# Editing a minibinder against phosphoribosylanthranilate isomerase

The target was phosphoribosylanthranilate isomerase from Prevotella.

Target sequence: MIIKRCGTRDAKNVCELMEFGINWIGFDFRLNSPNFVRQISSRAGIIPDYGSRAAALGKEIEKNGFMNESSLQRFGVFADDMPQNIVTRVVNFKLDVVQLDGEESSIMINNLRSTLDPDIHAGIKIMKTLLIRSVDDLKLAQEYEGIVDYFLFKLGNIDAGLAAIKTYKGNTHFIIGNVEQEYLDQIKNFKHPMLLGVDIDNCTDVKVAVQTLAE

Starting binder sequence: NSKLKKIMEKRIEELEKAIIEILKKFSDEKYRKTKERQKKKYKENKSLYALQRMLIILIYALSKLRQKIEEEN

In silico complex, binder last:
Amino acid sequence: MIIKRCGTRDAKNVCELMEFGINWIGFDFRLNSPNFVRQISSRAGIIPDYGSRAAALGKEIEKNGFMNESSLQRFGVFADDMPQNIVTRVVNFKLDVVQLDGEESSIMINNLRSTLDPDIHAGIKIMKTLLIRSVDDLKLAQEYEGIVDYFLFKLGNIDAGLAAIKTYKGNTHFIIGNVEQEYLDQIKNFKHPMLLGVDIDNCTDVKVAVQTLAE
Amino acid sequence: NSKLKKIMEKRIEELEKAIIEILKKFSDEKYRKTKERQKKKYKENKSLYALQRMLIILIYALSKLRQKIEEEN
Repeated sequence: MIIKRCGTRDAKNVCELMEFGINWIGFDFRLNSPNFVRQISSRAGIIPDYGSRAAALGKEIEKNGFMNESSLQRFGVFADDMPQNIVTRVVNFKLDVVQLDGEESSIMINNLRSTLDPDIHAGIKIMKTLLIRSVDDLKLAQEYEGIVDYFLFKLGNIDAGLAAIKTYKGNTHFIIGNVEQEYLDQIKNFKHPMLLGVDIDNCTDVKVAVQTLAE
Repeated sequence: NSKLKKIMEKRIEELEKAIIEILKKFSDEKYRKTKERQKKKYKENKSLYALQRMLIILIYALSKLRQKIEEEN
């Protein structure tokens, strides 16, 4: 089961999470996030700048021996941001996945992918977050089938959310999010053909969460 | 060689600045609105959003070119 966690701000924190076996690691680019990673660009914040922050972060990770880790996936978390700002962060932070937590449409996503792939970042992956409170919310996934690479299904309620997700018939792989630490055993025992893993952003003790999911 | 490099760097910088100003005009509160308003805006302005994508790619290419000139390889 894949384990994802956001809130990372520097290379040391990336190394710590990887040592726990967390390989899907997120940087939060939403302005209102307490873990917001500031945009660092010498060209008004929207132009890719290979000589500054992305190079510095890459060098820090390389110094700690993680540049050769094929299992590391860097997520950038955005909500209703402009395509040029997303592209800047993809380049500067060497993102592998763009996670979209807002009201982004399938049309916006197609345009974003056409901008990035192949000219800027061939093979960029896109994750769309959907809040799943009931089966009705799962209908929202239909717009994104064949458009995104992953869903993040954030549960509004653990029992109703899992029951709803169980009925998902689409072809898009997904992870489950908004899971409190005491419910991780239910996630570990949950089975679905498209399930890849869990987002543990809501878990307070990362080491215990990883140990629980490994058991 | 040095004089030519400085001329090229200046012209690239001028192009980058002009493209930035154009891209800022796509920045408005409407982009952060509902999914339905997003889809409507895209459908009514397809050529304009194709231009936006092209400009983003162009500014990326210009940044790469300027880095190569600065490296003097």

Every structure and outcome here was computed rather than measured, so take them as plausible but untested predictions.

## The first helix and its neighbours

We begin with Lys17→Ala and Glu21→Lys, on the binder's first helix, where neither original residue kept a steady hold on the target. This variant showed greatly reduced predicted binding, and the starting design remained the incumbent. No reliable pose emerged, which the original contacts did not explain.

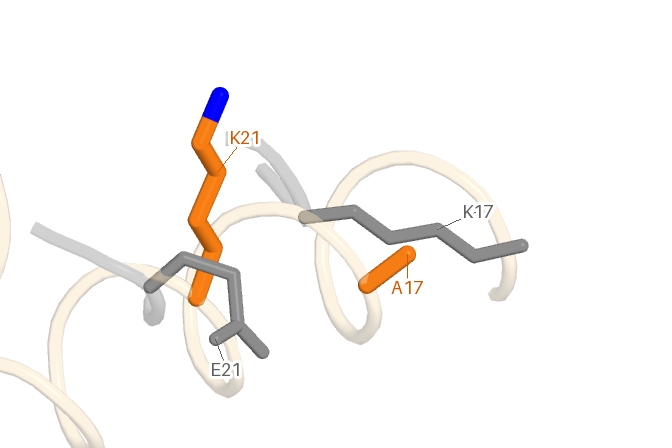
Lys17→Ala and Glu21→Lys, with old side chains gray and new ones orange; target residues, blue elsewhere, were too distant to draw. Only one of the repeated predictions is pictured each time, with dashes for its possible hydrogen bonds; the description keeps to bonds found in a majority of the models.

The next candidate combined Lys17→Ala, Ser27→Trp and Ile59→Met. Lys17 had no steady partner, Ser27 touched target Met82, and Ile59 touched target Ile47. With these edits, the modelled complex seemed more tightly bound, and this became the incumbent. Trp27 spread across target Asp80, Asp81, Met82 and Pro83, while Met59 reached target Pro48 and Gln84. The broad indole probably covered surface that serine left open, although its contribution was not isolated.

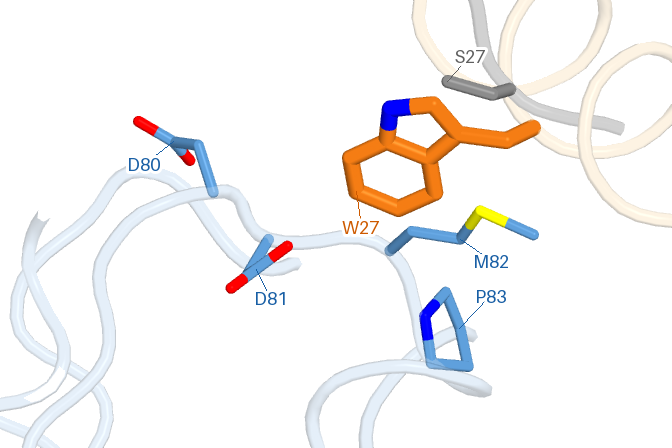
Ser27→Trp beside target Asp80, Asp81, Met82 and Pro83, with the old binder laid onto the new pose.

Then came Leu23→Lys, Tyr31→Phe and Ser63→Lys, replacing residues that met target Gln84, Met108 and Tyr50, respectively. This variant's predicted grip loosened sharply, and it could not be placed with confidence. Burying the new lysine charges may have been costly.

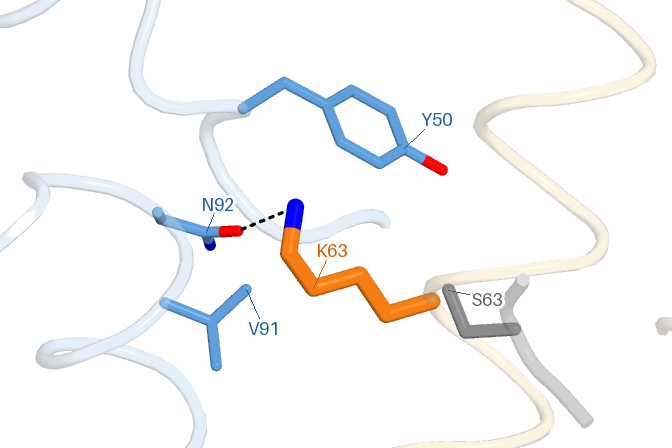
Ser63→Lys near target Tyr50, Val91 and Asn92.

## Around target Glu143 and Asn111

Now consider Lys35→Ile, Tyr42→Ala and Ser63→Arg. Lys35 had touched target Ser105, formed a salt bridge with Glu143 and hydrogen-bonded to Tyr144, while Tyr42 and Ser63 lay against target Ile107 and Tyr50. The variant showed much weaker predicted binding than the incumbent. It had no dependable pose, perhaps because isoleucine could not replace lysine's polar bonds and alanine offered little packing surface.

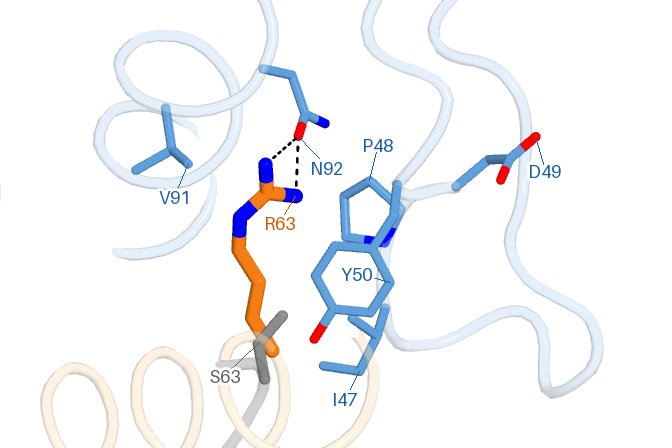
Ser63→Arg near target Ile47, Pro48, Asp49 and Tyr50.

Leu23→Met and Lys35→Arg changed the residue against target Gln84 and the one paired with target Glu143. With both, the modelled complex seemed far more loosely bound. Met23 kept its contact, but Arg35 paired with target Glu103 instead and came near the positive target Lys128. Keeping the charge was apparently not enough when that charge landed somewhere else.

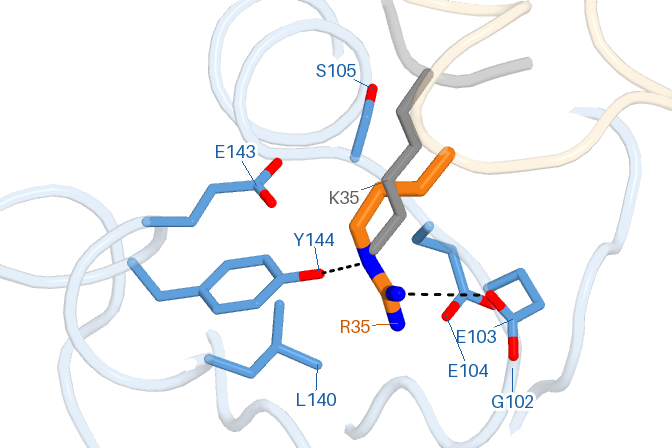
Lys35→Arg among target Glu103, Ser105, Leu140, Glu143 and Tyr144.

Another candidate carried Tyr31→Phe, Gln52→His and Ile56→Pro. Tyr31 had touched target Met108, Gln52 had hydrogen-bonded to target Asn111, and Ile56 had nestled among target Pro83, Val87 and Thr115. Its computed grip loosened greatly, with no clear docking position. Proline, lacking a backbone amide hydrogen, may have disrupted the second helix.

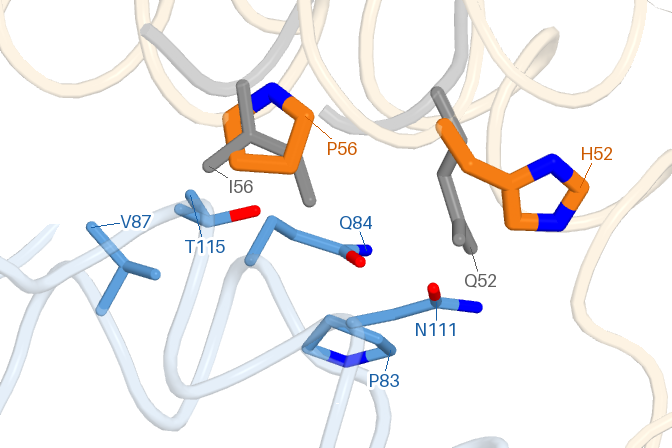
Ile56→Pro and Gln52→His near target Pro83, Val87, Asn111 and Thr115.

Lys39→Arg and Tyr42→Asn altered two neighbours of target Ile107, of which Lys39 also formed a salt bridge with target Glu143. The variant showed strongly reduced predicted binding. Its placement was uncertain, but a small, polar asparagine was probably a poor cover for that hydrophobic isoleucine.

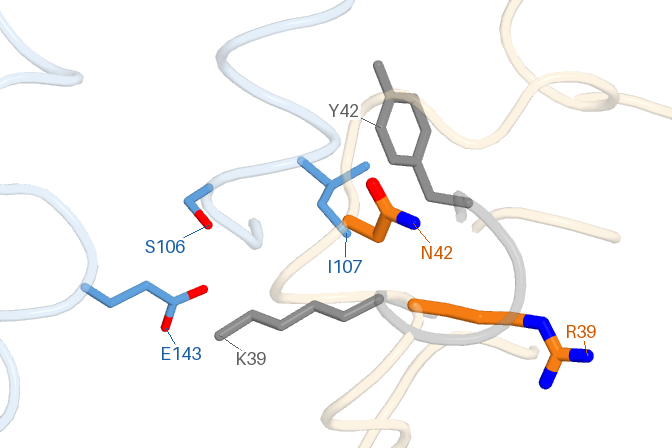
Lys39→Arg and Tyr42→Asn, laid onto the earlier pose, beside target Ser106, Ile107 and Glu143.

## The Met82 loop and nearby target helices

What about Trp27→Tyr with Tyr60→Ile? Trp27 had covered target Asp80 through Pro83, and Tyr60 had leaned on target Val91 and Ile120. With these edits, the predicted complex seemed much looser. Tyr27 reached only target Met82 and Pro83, while Ile60 kept target Val91 and traded Ile120 for Val87. Both side chains had shrunk, so either may have cost useful packing.

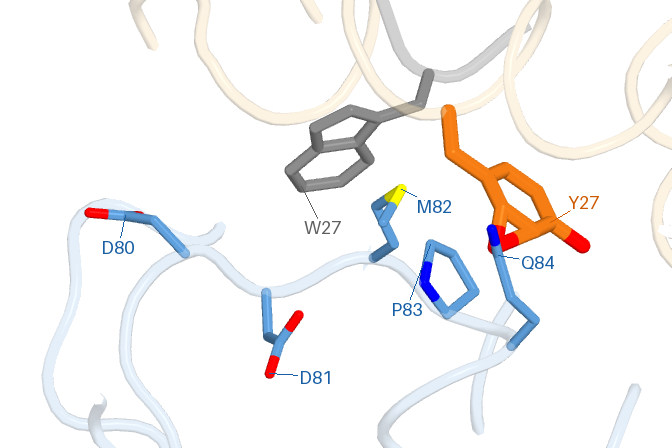
Trp27→Tyr beside target Asp80 through Gln84.

Lys24→Asn, Gln52→His and Ile57→Val came next. Lys24 had rested on target Met82, Gln52 had bonded to target Asn111, and Ile57 had touched target Asp119. The variant's expected grip loosened markedly, and no trustworthy pose was found. The shorter side chains may have fallen short of their partners, or histidine may have missed glutamine's hydrogen bond.

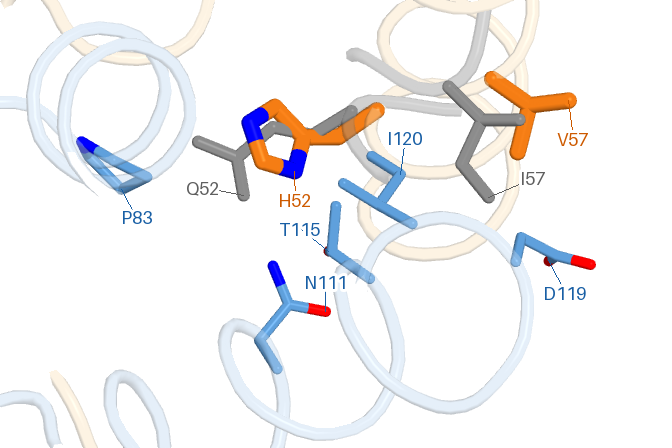
Ile57→Val and Gln52→His, laid onto the earlier pose, near target Asn111, Thr115 and Asp119.

Trp27→Phe and Tyr49→Leu replaced the indole over the target's Met82 loop and a tyrosine that only brushed target Ile107 and Asn111. This variant showed far lower predicted binding. Leu49 settled against target Asn111, but Phe27 merely grazed target Met82. As with tyrosine, the smaller ring seemed unable to span the loop, though neither was tried alone.

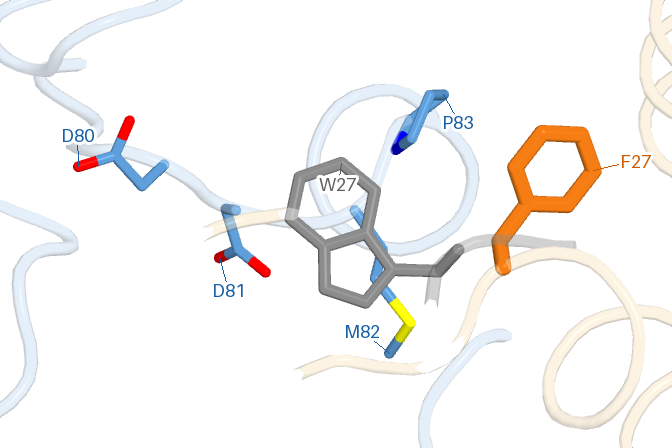
Trp27→Phe beside target Asp80, Asp81, Met82 and Pro83.

Gln52→Ser and Ile56→Tyr changed a hydrogen-bond partner of target Asn111 and the side chain amid target Pro83, Val87 and Thr115. With this pair, the modelled complex seemed much more loosely bound. It lacked a convincing pose; tyrosine was possibly too bulky for that space, and serine too short for the bond.

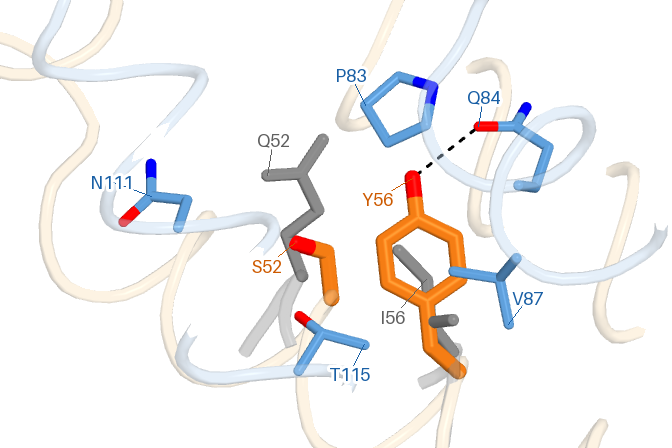
Ile56→Tyr and Gln52→Ser near target Pro83, Gln84, Val87, Asn111 and Thr115.

## Between target Arg43 and Asn111

Take Tyr31→Met, Ser63→Glu and Arg66→Trp. The old residues had met target Met108, touched target Tyr50 and sat near the like-charged target Arg43, respectively. The predicted grip loosened greatly. Glu63 formed a salt bridge with target Arg43, which Trp66 only skimmed, and Met31 met target Asp80. But the binder shifted, and its Lys35 lost target Ser105 and Glu143, suggesting that the new bridge did not repay the losses elsewhere.

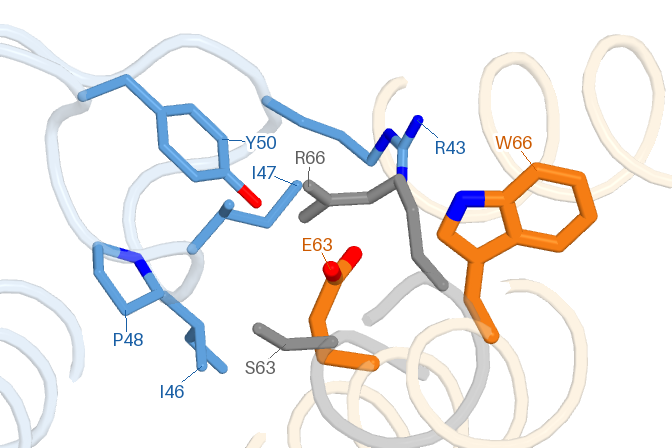
Ser63→Glu and Arg66→Trp near target Arg43, Ile46, Ile47 and Tyr50.

Leu23→Ile, Lys35→Val and Arg66→Glu involved the residues facing target Gln84, Glu143 and Arg43. The variant showed sharply reduced computed binding and had no well-defined pose. Reversing the charge at binder position 66 could have eased repulsion, but losing Lys35's polar bonds, or adding β-branched residues to the helices, may have outweighed that.

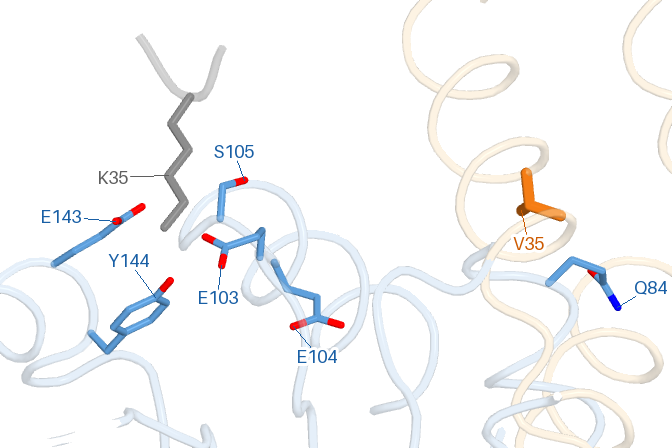
Lys35→Val, laid onto the earlier pose, near target Ser105, Glu143 and Tyr144.

In Leu23→Ala, Tyr49→Val and Arg53→Phe, the leucine had touched target Gln84 and the tyrosine had grazed target Ile107 and Asn111. Binder Arg53 had hydrogen-bonded to target Asn111 and lain against Ser114. With these edits, the predicted complex seemed far looser. No pose was reliable, plausibly because phenylalanine could not supply the hydrogen bond and the smaller residues gave up packing.

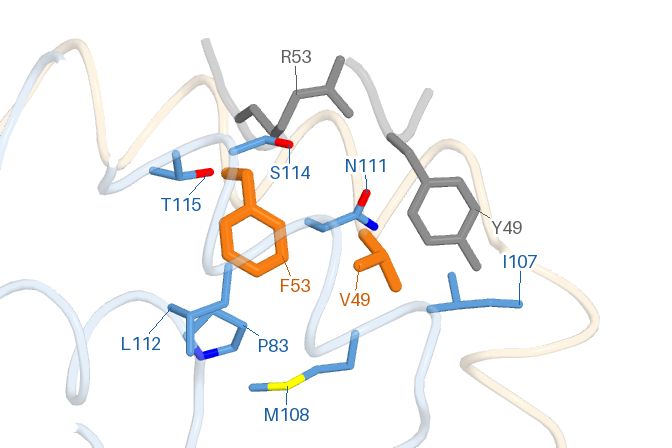
Arg53→Phe and Tyr49→Val near target Ile107, Asn111, Ser114 and Thr115.

## Around target Pro48 and Gln84

Next were Ser63→Ala and Gln67→Tyr. Ser63 had touched target Tyr50, whereas Gln67 had no lasting partner. The variant's predicted grip tightened, and it became the incumbent. Ala63 sat against target Pro48 and Tyr67 reached target Tyr50 and Gly51, although binder Lys39 lost its salt bridge to target Glu143. A small, helix-favoring alanine and an added ring probably suited this largely nonpolar patch, but their effects could not be separated.

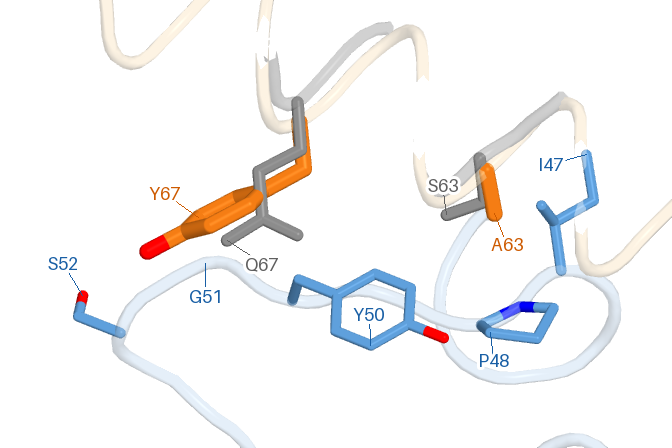
Ser63→Ala and Gln67→Tyr beside target Pro48, Tyr50 and Gly51.

On that background came Leu23→Met, Arg53→Gln and Arg66→Asp. Leu23 had met target Gln84, binder Arg53 had engaged target Asn111 and Ser114, and Arg66 had stood near target Arg43. The variant showed greatly reduced predicted binding and could not be positioned reliably. Glutamine may have lacked arginine's reach, though either companion edit could also have contributed.

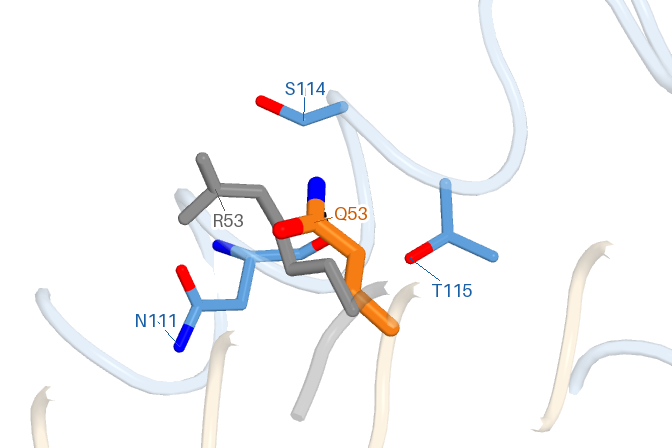
Arg53→Gln near target Asn111, Ser114 and Thr115.

Then we had Ile20→Pro, Ile57→Leu and Arg66→Lys. Ile20 had touched target Ile46 and Gln84, Ile57 had met target Asp119, and Arg66 had neighboured target Arg43. With these edits, the modelled complex seemed much more loosely bound. Leu57 added target Thr115 and Ile120, but neither Pro20 nor Lys66 held a steady contact, and binder Glu13 lost its salt bridge to target Arg43. Proline probably disturbed the first helix.

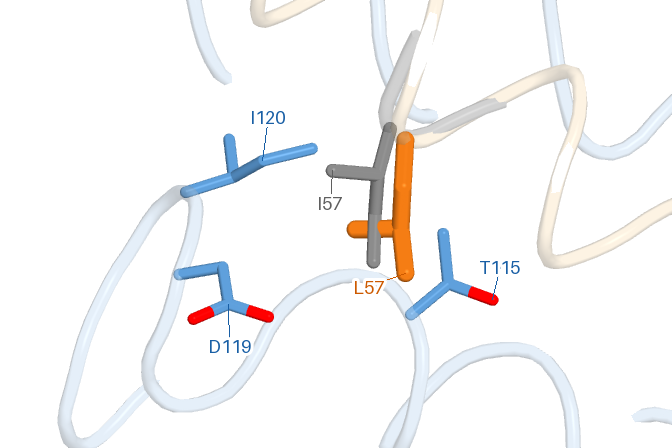
Ile57→Leu beside target Thr115, Asp119 and Ile120.

Another candidate joined Glu14→Asp, Ile20→Trp and Lys24→Thr. Glu14 had no regular partner, Ile20 lay against target Ile46 and Gln84, and Lys24 against target Met82. Its predicted grip tightened, making it the incumbent. Trp20 covered target Ala44, Gln84 and Asn85, Thr24 kept target Met82 and hydrogen-bonded to Gln84, and Asp14 remained unengaged. The broad ring and the new bond likely worked together around target Gln84.

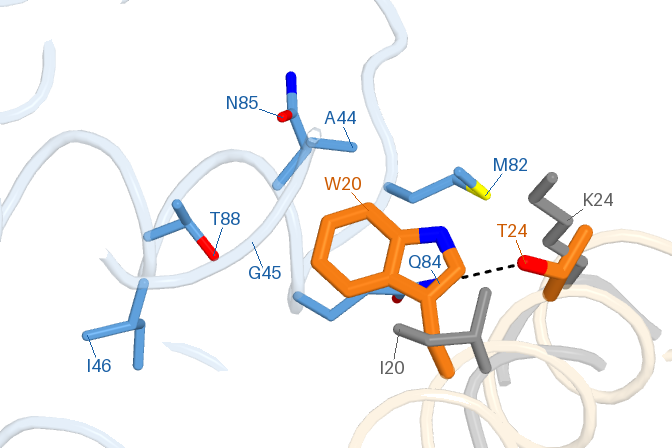
Ile20→Trp and Lys24→Thr among target Ala44, Ile46, Met82, Gln84 and Asn85.

## The whole interface

That candidate was the best overall, predicted to bind far better than the start. It carried Glu14→Asp, Lys17→Ala, Ile20→Trp, Lys24→Thr, Ser27→Trp, Ile59→Met, Ser63→Ala and Gln67→Tyr.

Final binder sequence: NSKLKKIMEKRIEDLEAAIWEILTKFWDEKYRKTKERQKKKYKENKSLYALQRMLIILMYALAKLRYKIEEEN

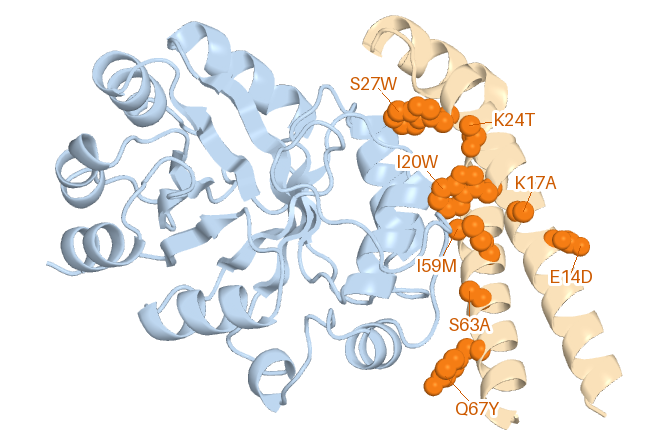
The final complex, with the target pale blue, the binder pale orange and side chains that differ from the start as orange spheres.

So what did this target want? Edits always came in groups, so each positional preference is an inference. On the binder's first helix, the predictions favored broad rings: Trp27 across target Asp80 through Pro83, and Trp20 against target Ala44, Gln84 and Asn85. Between them, they favored a short polar residue, Thr24, bonded to target Gln84.

On the second helix, they favored keeping Lys35 for target Glu143 and Tyr144, Arg53 for target Asn111, and the compact Ile56 against target Pro83 and Val87. The preferred designs also kept aromatic cover from Tyr42 over target Ile107 and from Tyr60 over target Val91 and Ile120. Near target Ile46 and Pro48, the favored pairing was a small Ala63 with an aromatic Tyr67.

The predictions disfavored candidates with proline in either helix, smaller rings at binder position 27, charged residues at 63, or replacements for Lys35, even arginine. Binder Arg66 stayed near a like charge, yet no candidate that replaced it came out ahead. Overall, the predictions favored adding close packing while preserving the polar bonds of binder Lys35 and Arg53.